# Nanobody mutations at the interface with a Mycoplasma protein

The target was a putative plasmid replication protein from Mycoplasma.

Target sequence: MSWQTSKQKEWCVISYPGESEHLDWKERLSKLPFIVKVATIIHDKDLDKNGNLKKLHRHSILCFEKDVDYTTAKTIIKQIFNIELIQPVYSIKKYYQYFTHSNQPNKFQYNSSKIEHLNGFNITEYR

Starting nanobody, numbered sequentially along the chain: QVQLVESGGGLVQAGGSLRLSCAASGFTDDDYSTYWYRQAPGKEREWVAAINWYGDTTEYADSVKGRFTISRDNAKNTVYLQMNSLKPEDTAVYYCYVINEGEYWGQGTQVTVSA

Co-folded model of the target and the binder:
């Protein structure tokens, strides 16, 4: 029994550039035998609750062409980003807004130009 | 250290309500998702509800939709599960589960729904 969710197309991962993240993650993505659309942003200016700089990290939304279960998504995303702790995305629009913190007015605001879109990711396709 | 404490479980008659709490401590940021799971005796642990950090998006298992509501109070670092119209099949130990850089489980709180 899946303990996370039923099947869906939309998943997310937080990865750590310069630490555990594969240096060649974009090449790994491009070599998949199917298309996964990706929106991604590095956060390098976030503060924790104590006002200390948080560790540099990457937020990524991955949209598969067909619904996949947790185990399948986890296997594929681990191959790309070297991270096992993945989560379903229940609102791509809200998480995409979180990339810049536009929906988090008390946090550092990232410029939308920092968002990378791979394999034809287009936020206007989502509600 | 990171710690999750569930509370609010108990014995209730069918049709009744309970509100569970999951209080989190030891986290240095508030960017984490919280999930409720439950496990009845002799059964596998099953997902019940989720609330995530990006705009408090919520989702529910089909078996509880319309009866259970998950919510968050960030000021208290506490997530709630409001359980209405309880049924005997809701009887289980309820666990909160938090995920960010790591994953964490609470010790669980017993909910017993009598016919």
């Amino acid at each position: 029994m899946s303990w996370q969710t039923s099947k869906q197309k939309e998943w997310c991962v937080i990865s750590y550039p310069g630490e555990s993240e594969h240096l060649d993650w974009k090449e790994r993505l491009s070599k998949l035998p199917f298309i996964v659309k990706v929106a991604t942003i590095i956060h390098d200016k976030d503060l924790d609750k104590n006002g200390n700089l948080k560790k540099l990290h990457r937020h990524s939304i991955l949209c598969f062409e067909k619904d996949v279960d947790y185990t399948t998504a986890k296997t594929i995303i681990k191959q790309i980003f070297n991270i096992e702790l993945i989560q379903p995305v229940y609102s791509i629009k809200k998480y995409y807004q979180y990339f810049t913190h536009s929906n988090q007015p008390n946090k550092f605001q990232y410029n939308s130009s920092k968002i990378e879109h791979l394999n034809g990711f287009n936020i206007t396709e989502y509600r | 250290q990171v710690q999750l404490v569930e509370s609010g479980g108990g014995l209730v008659q069918a049709g009744g309500s309970l509100r569970l709490s999951c209080a989190a401590s030891g986290f240095t940021d508030d960017d984490y998702s919280t999930y409720w799971y439950r496990q009845a005796p002799g059964k596998e642990r099953e997902w019940v509800a989720a609330i995530n950090w990006y705009g408090d998006t919520t989702e529910y298992a089909d078996s509880v939709k319309g009866r259970f509501t998950i919510s968050r109070d960030n000021a208290k670092n506490t997530v709630y599960l409001q359980m209405n119209s309880l049924k005997p099949e809701d009887t289980a130990v309820y666990y909160c589960y938090v995920i960010n850089e790591g994953e964490y489980w609470g010790q669980g709180t017993q909910v017993t729904v009598s016919a």

All structures and binding effects were predicted by computation, and none was measured experimentally.

## CDR2 and the surface around target Y95

With the first mutation, T57N, the predicted hold of the binder on the target loosened sharply. In the starting design, this CDR2 threonine lay against target loop residues Y90 and S91, whereas the variant could not be placed reliably. Asparagine lacks the branched shape and methyl group of threonine, but no dependable contacts were available to explain the loss. The starting design remained the parent, the best design so far and the basis for the next step.

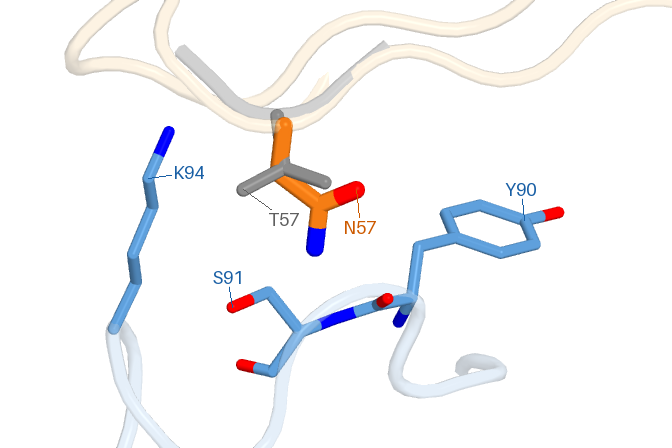
T57N laid onto the parent's pose, with the old side chain in gray, the new one in orange and target Y90, S91 and K94 in blue. In every panel, a dashed line is a polar contact in that particular model; a bond that most other predictions lack is treated as absent in the text.

Under W53V, computed binding was far worse. The CDR2 tryptophan had rested on target I14, in a strand, and on the helical residues Y95 and Y98. The valine variant gave no trustworthy pose and was discarded. Valine is hydrophobic but much smaller, and probably could not span the surface that the indole ring had covered.

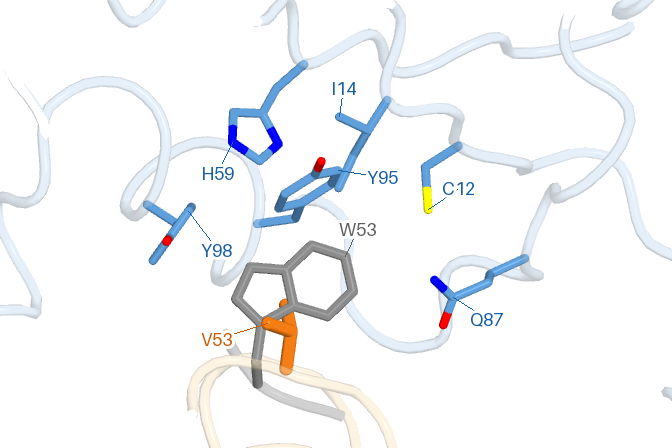
W53V laid onto the parent's pose, among target residues including I14, Y95 and Y98.

The Y54W variant was expected to bind far less tightly than the parent. Binder Y54, also in CDR2, had nestled against target K94, Y95 and Y98 and hydrogen-bonded to the backbone of Y90. With tryptophan, the placement of the binder became uncertain. An aromatic ring alone was apparently insufficient, perhaps because the bulkier indole fitted poorly and lacked the hydroxyl. Tyrosine was retained.

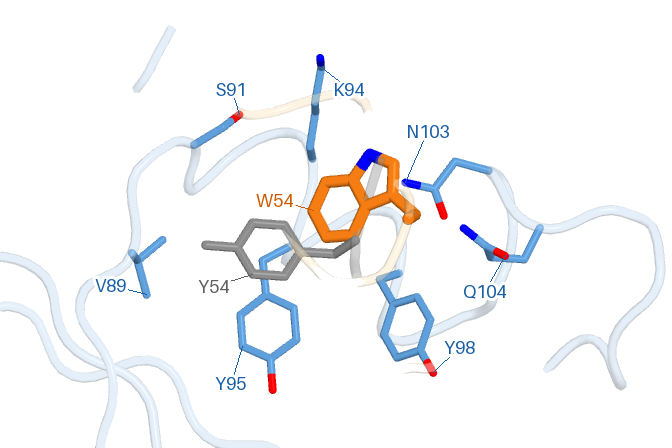
Y54W superimposed on the parent's pose, near target K94, Y95 and Y98.

For W53S, the prediction was much poorer binding, again without a reliable model of the complex. Small, polar serine offers little to replace the contact of a tryptophan with target I14, Y95 and Y98. Together with the valine result, this suggested that the site needed a broad nonpolar face. The parent was unchanged.

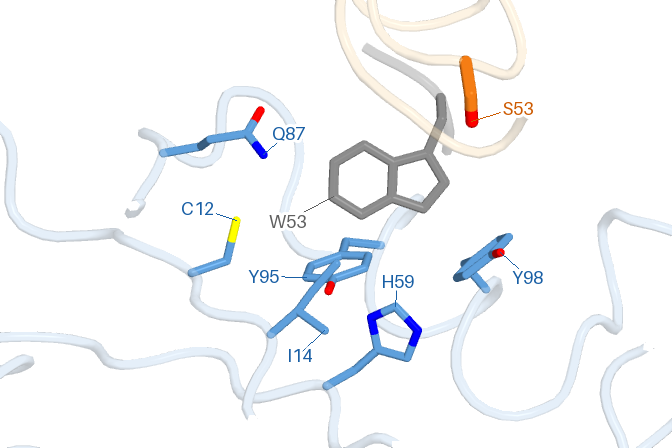
W53S superimposed on the parent's pose, near target I14, Y95 and Y98.

## CDR3 beside target L85

With G102I, the modelled hold on the target tightened. This CDR3 position only grazed target L85, both as glycine and as isoleucine, so the contacts did not explain the gain. A branched residue restricts the backbone more than glycine does and may have steadied the loop, although this was conjecture. The mutation was carried forward.

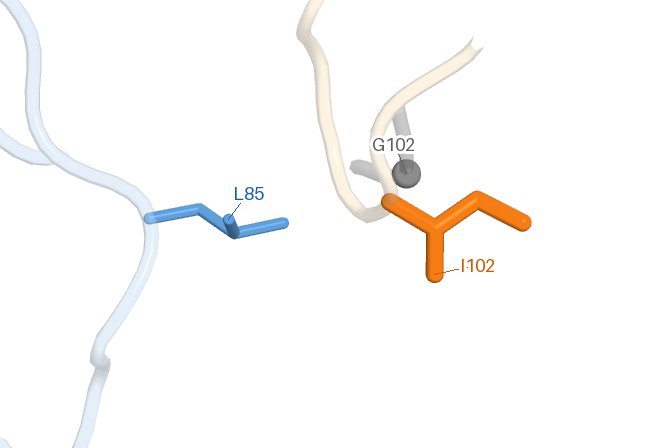
G102I beside target L85.

## CDR2 and CDR1 near target Y90 and H59

Under N52F, predicted binding was better. The CDR2 asparagine had made no persistent contact with the target, whereas phenylalanine settled against target Y90. Elsewhere, binder framework residue W47 gained contact with target W3, while binder A50 lost contact with Y90 and binder Y54 lost its hydrogen bond to that residue's backbone. Covering the tyrosine with a nonpolar side chain plausibly outweighed these losses, and the variant became the parent.

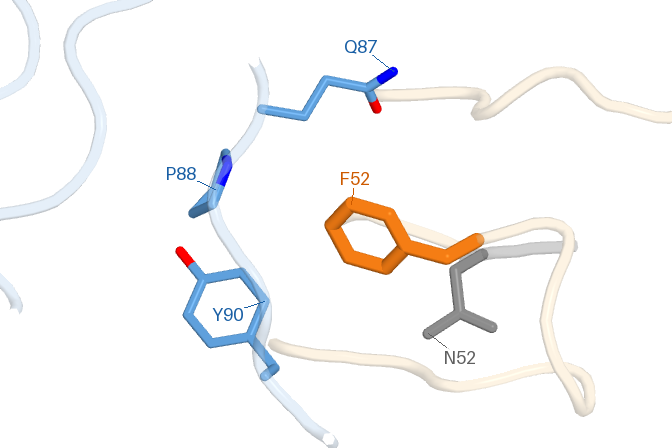
N52F with target Q87, P88 and Y90.

The D31Q variant was predicted to bind more tightly than its parent. The CDR1 aspartate had formed salt bridges with target K54 and K107 and a hydrogen bond with Y98, but it also sat near the negative charge of target D46. Glutamine gave up the salt bridges, hydrogen-bonded to target K54, H57, H59 and Y98, and lay against I14 and H59. A neutral amide that both donates and accepts hydrogen bonds probably suited this site of mixed charge, relieving the repulsion while the longer side chain reached the histidines. The parent now carried D31Q+N52F+G102I.

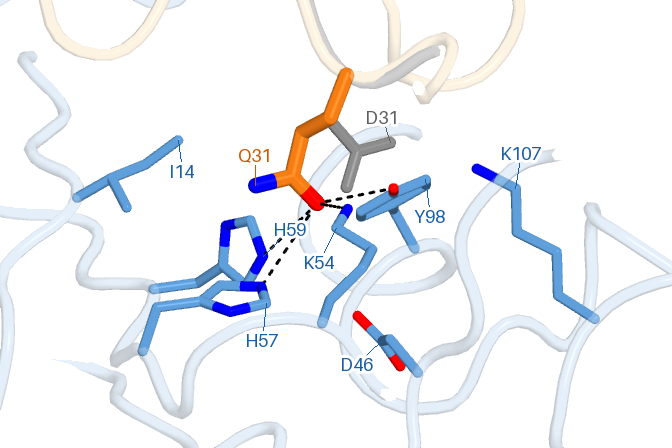
D31Q among target I14, D46, K54, H57, H59, Y98 and K107.

For F52L, the computed result was poorer binding. In the current parent, binder F52 touched target Q87 as well as Y90, but leucine reached only Y90. Binder Q31 also lost its hydrogen bond to target H57. Contact with target W3 passed from binder Y35 and W47 to Y37, while binder W47 met target Y90 and binder D29 met target D48. The shorter reach of leucine may have been responsible, although such scattered changes left the cause uncertain. The mutation was not kept.

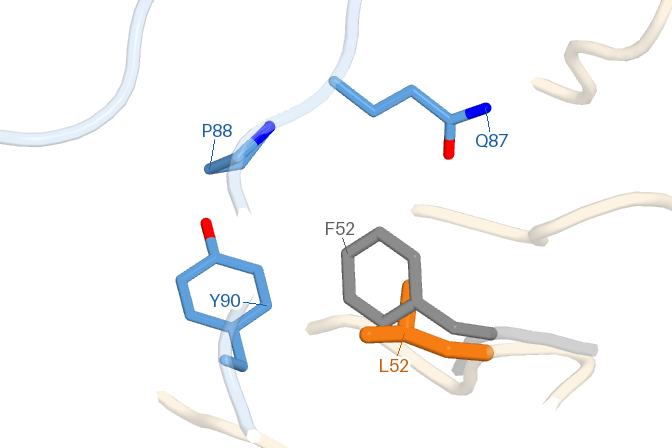
F52L with target Q87, P88 and Y90.

With F52M, the binder's predicted grip tightened. Methionine preserved the contacts with both target Q87 and Y90, and binder Y54 recovered its hydrogen bond to the Y90 backbone, although binder Q31 lost contact with target I14. A long, flexible, unbranched side chain may have provided the reach that leucine lacked while accommodating its neighbours better than a rigid ring. Methionine replaced phenylalanine in the parent.

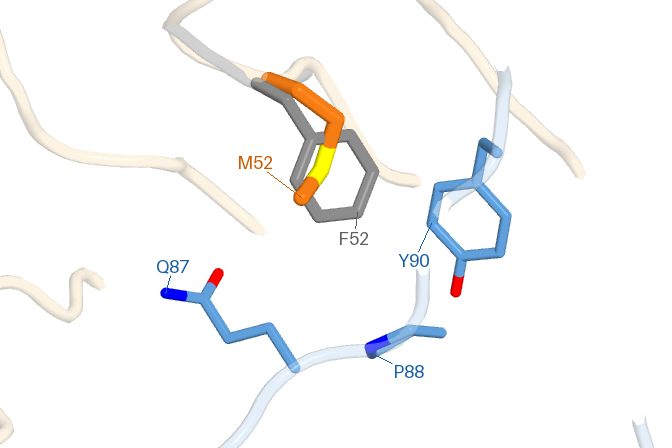
F52M with target Q87, P88 and Y90.

## Side chains facing target Q87 and Y90

Under Y35P, modelled binding was worse. The CDR1 tyrosine had hydrogen-bonded to target Q87, whereas proline touched target W3 instead. Further contacts appeared along the start of the target chain: binder Y37 hydrogen-bonded to the backbone of S2, binder R45 met M1, and binder A50 met W3. These apparently did not compensate for the lost bond, and proline may also have strained the local backbone. The parent kept Y35.

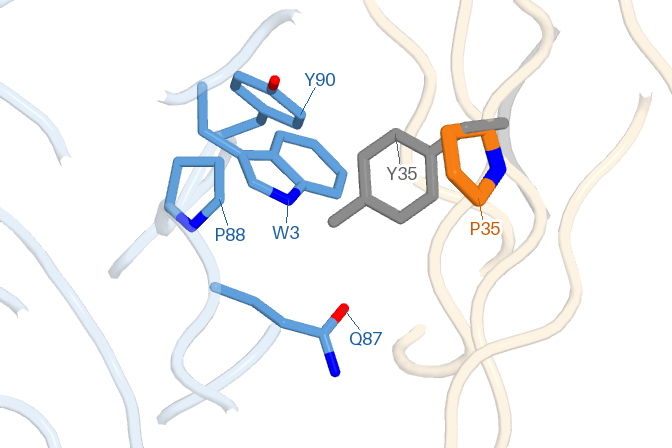
Y35P with target W3, Q87, P88 and Y90.

The E59D variant was expected to bind about as well as the parent. Both acidic side chains lay against target Y90 from this CDR2 position, and in the variant binder W47 also reached that tyrosine. Neither formed a salt bridge, so there was presumably no precise charge pairing for the shorter chain to disturb. This step left the parent as it was.

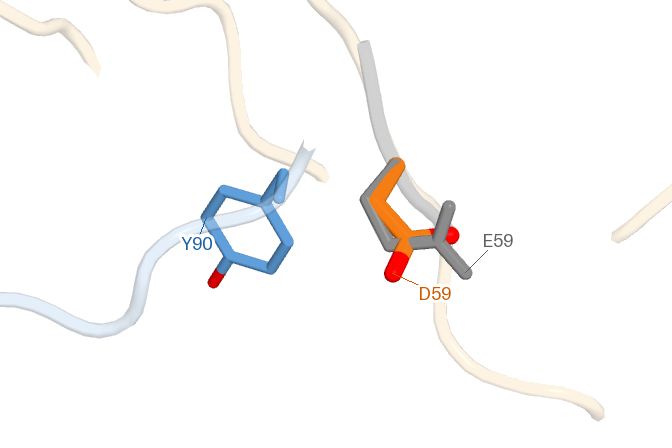
E59D beside target Y90.

## CDR2 along the target's Y90–Y98 segment

For W53L, the prediction was weaker binding. Leucine maintained contact with target Y98 but lost I14 and Y95. Binder Q31 also came to rest against Y98, while binder M52 lost contact with target Q87. A medium-sized aliphatic group seemed to cover only part of the tryptophan's site, and the mutation was rejected.

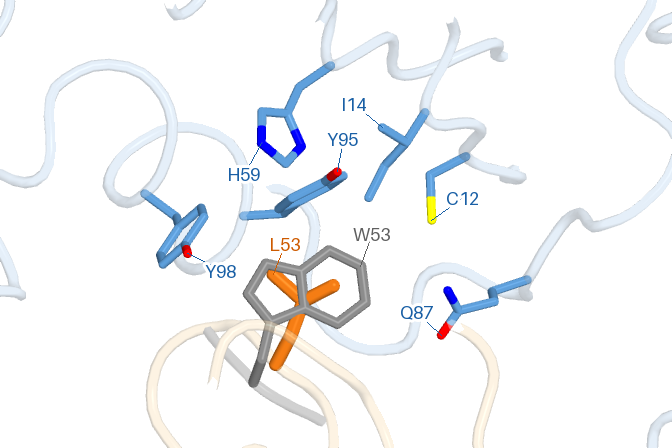
W53L among target residues including I14, Q87, Y95 and Y98.

With Y54L, the computed hold on the target loosened greatly. No reliable pose emerged to show what became of the tyrosine's contacts with target K94, Y95 and Y98 or its bond to the Y90 backbone. Because N52F had improved the prediction despite losing that bond, the fit of the ring was probably important in its own right, in keeping with the result for Y54W. Tyrosine again stayed.

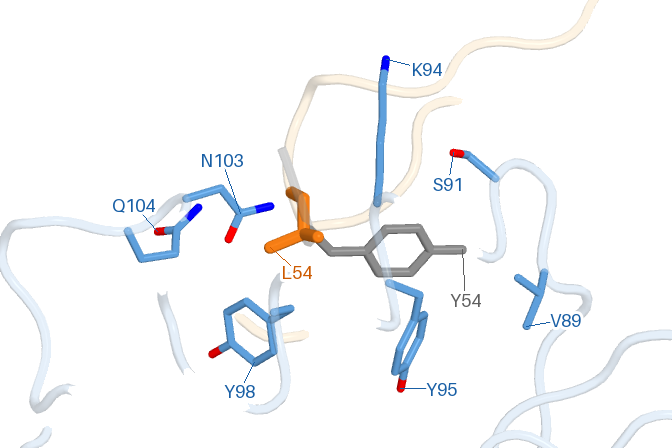
Y54L laid onto the parent's pose, near target K94, Y95 and Y98.

Under T57D, predicted binding was essentially unaffected. Aspartate kept the threonine's contacts with target Y90 and S91, added hydrogen bonds to their backbones and reached K94. Binder R45 gained contact with target M1, but binder Y54 lost its bond to the Y90 backbone, so gains and losses may have cancelled. The contrast with the similarly shaped asparagine could have reflected the negative charge near K94, or simply the different parent. T57D was not adopted.

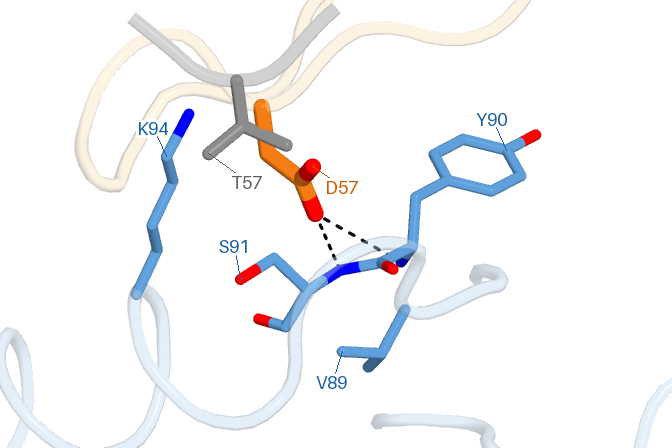
T57D with target V89, Y90, S91 and K94.

The W53H variant was predicted to bind less tightly than the parent and was set aside. Histidine touched and hydrogen-bonded to target Y95 but did not reach I14 or Y98. Binder D30 also exchanged its salt bridge with target K107 for contact with K49. Like leucine, the smaller ring appeared to engage only part of the surface that tryptophan had bridged.

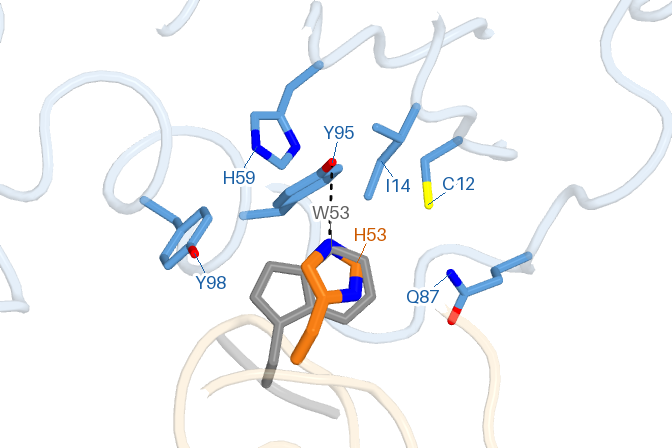
W53H among target residues including I14, Y95 and Y98.

## The interface as a whole

The best design carried D31Q+N52M+G102I. It was predicted to bind far better than the starting nanobody, and its interface was modelled with confidence.

Final sequence: QVQLVESGGGLVQAGGSLRLSCAASGFTDDQYSTYWYRQAPGKEREWVAAIMWYGDTTEYADSVKGRFTISRDNAKNTVYLQMNSLKPEDTAVYYCYVINEIEYWGQGTQVTVSA

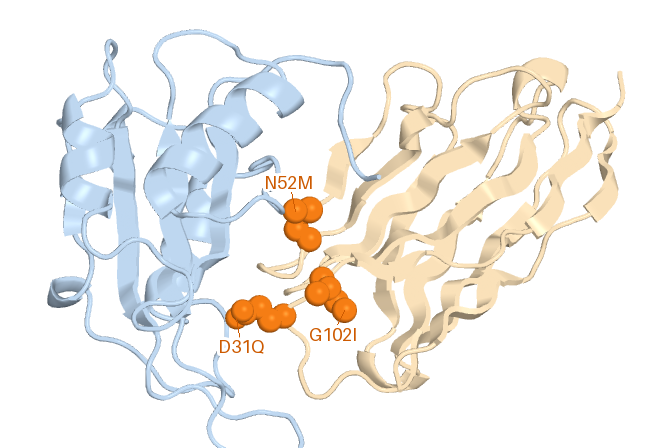
The final complex, with the target in pale blue, the binder in pale orange and the side chains of D31Q+N52M+G102I as orange spheres.

The predictions favoured an aromatic core in CDR2, with binder W53 spanning target I14, Y95 and Y98, and binder Y54 lying against K94, Y95 and Y98. At binder position 52 they preferred a nonpolar side chain able to reach both target Q87 and Y90, methionine being the best of those tried. In CDR1 they favoured neutral glutamine over aspartate at position 31, near target D46 and H59, and a tyrosine at position 35 that could hydrogen-bond to target Q87. Isoleucine was preferred to glycine at binder position 102, for reasons the contacts did not reveal.

Binder D29, D30 and E101 formed modelled salt bridges with target K54, K107 and K55, respectively, but were never mutated, so their importance remained untested. Aspartate was tolerated at binder positions 57 and 59 without benefit. The changes to avoid, according to the predictions, were smaller residues at 53, tryptophan or leucine at 54, leucine at 52, proline at 35 and, at least in the starting background, asparagine at 57.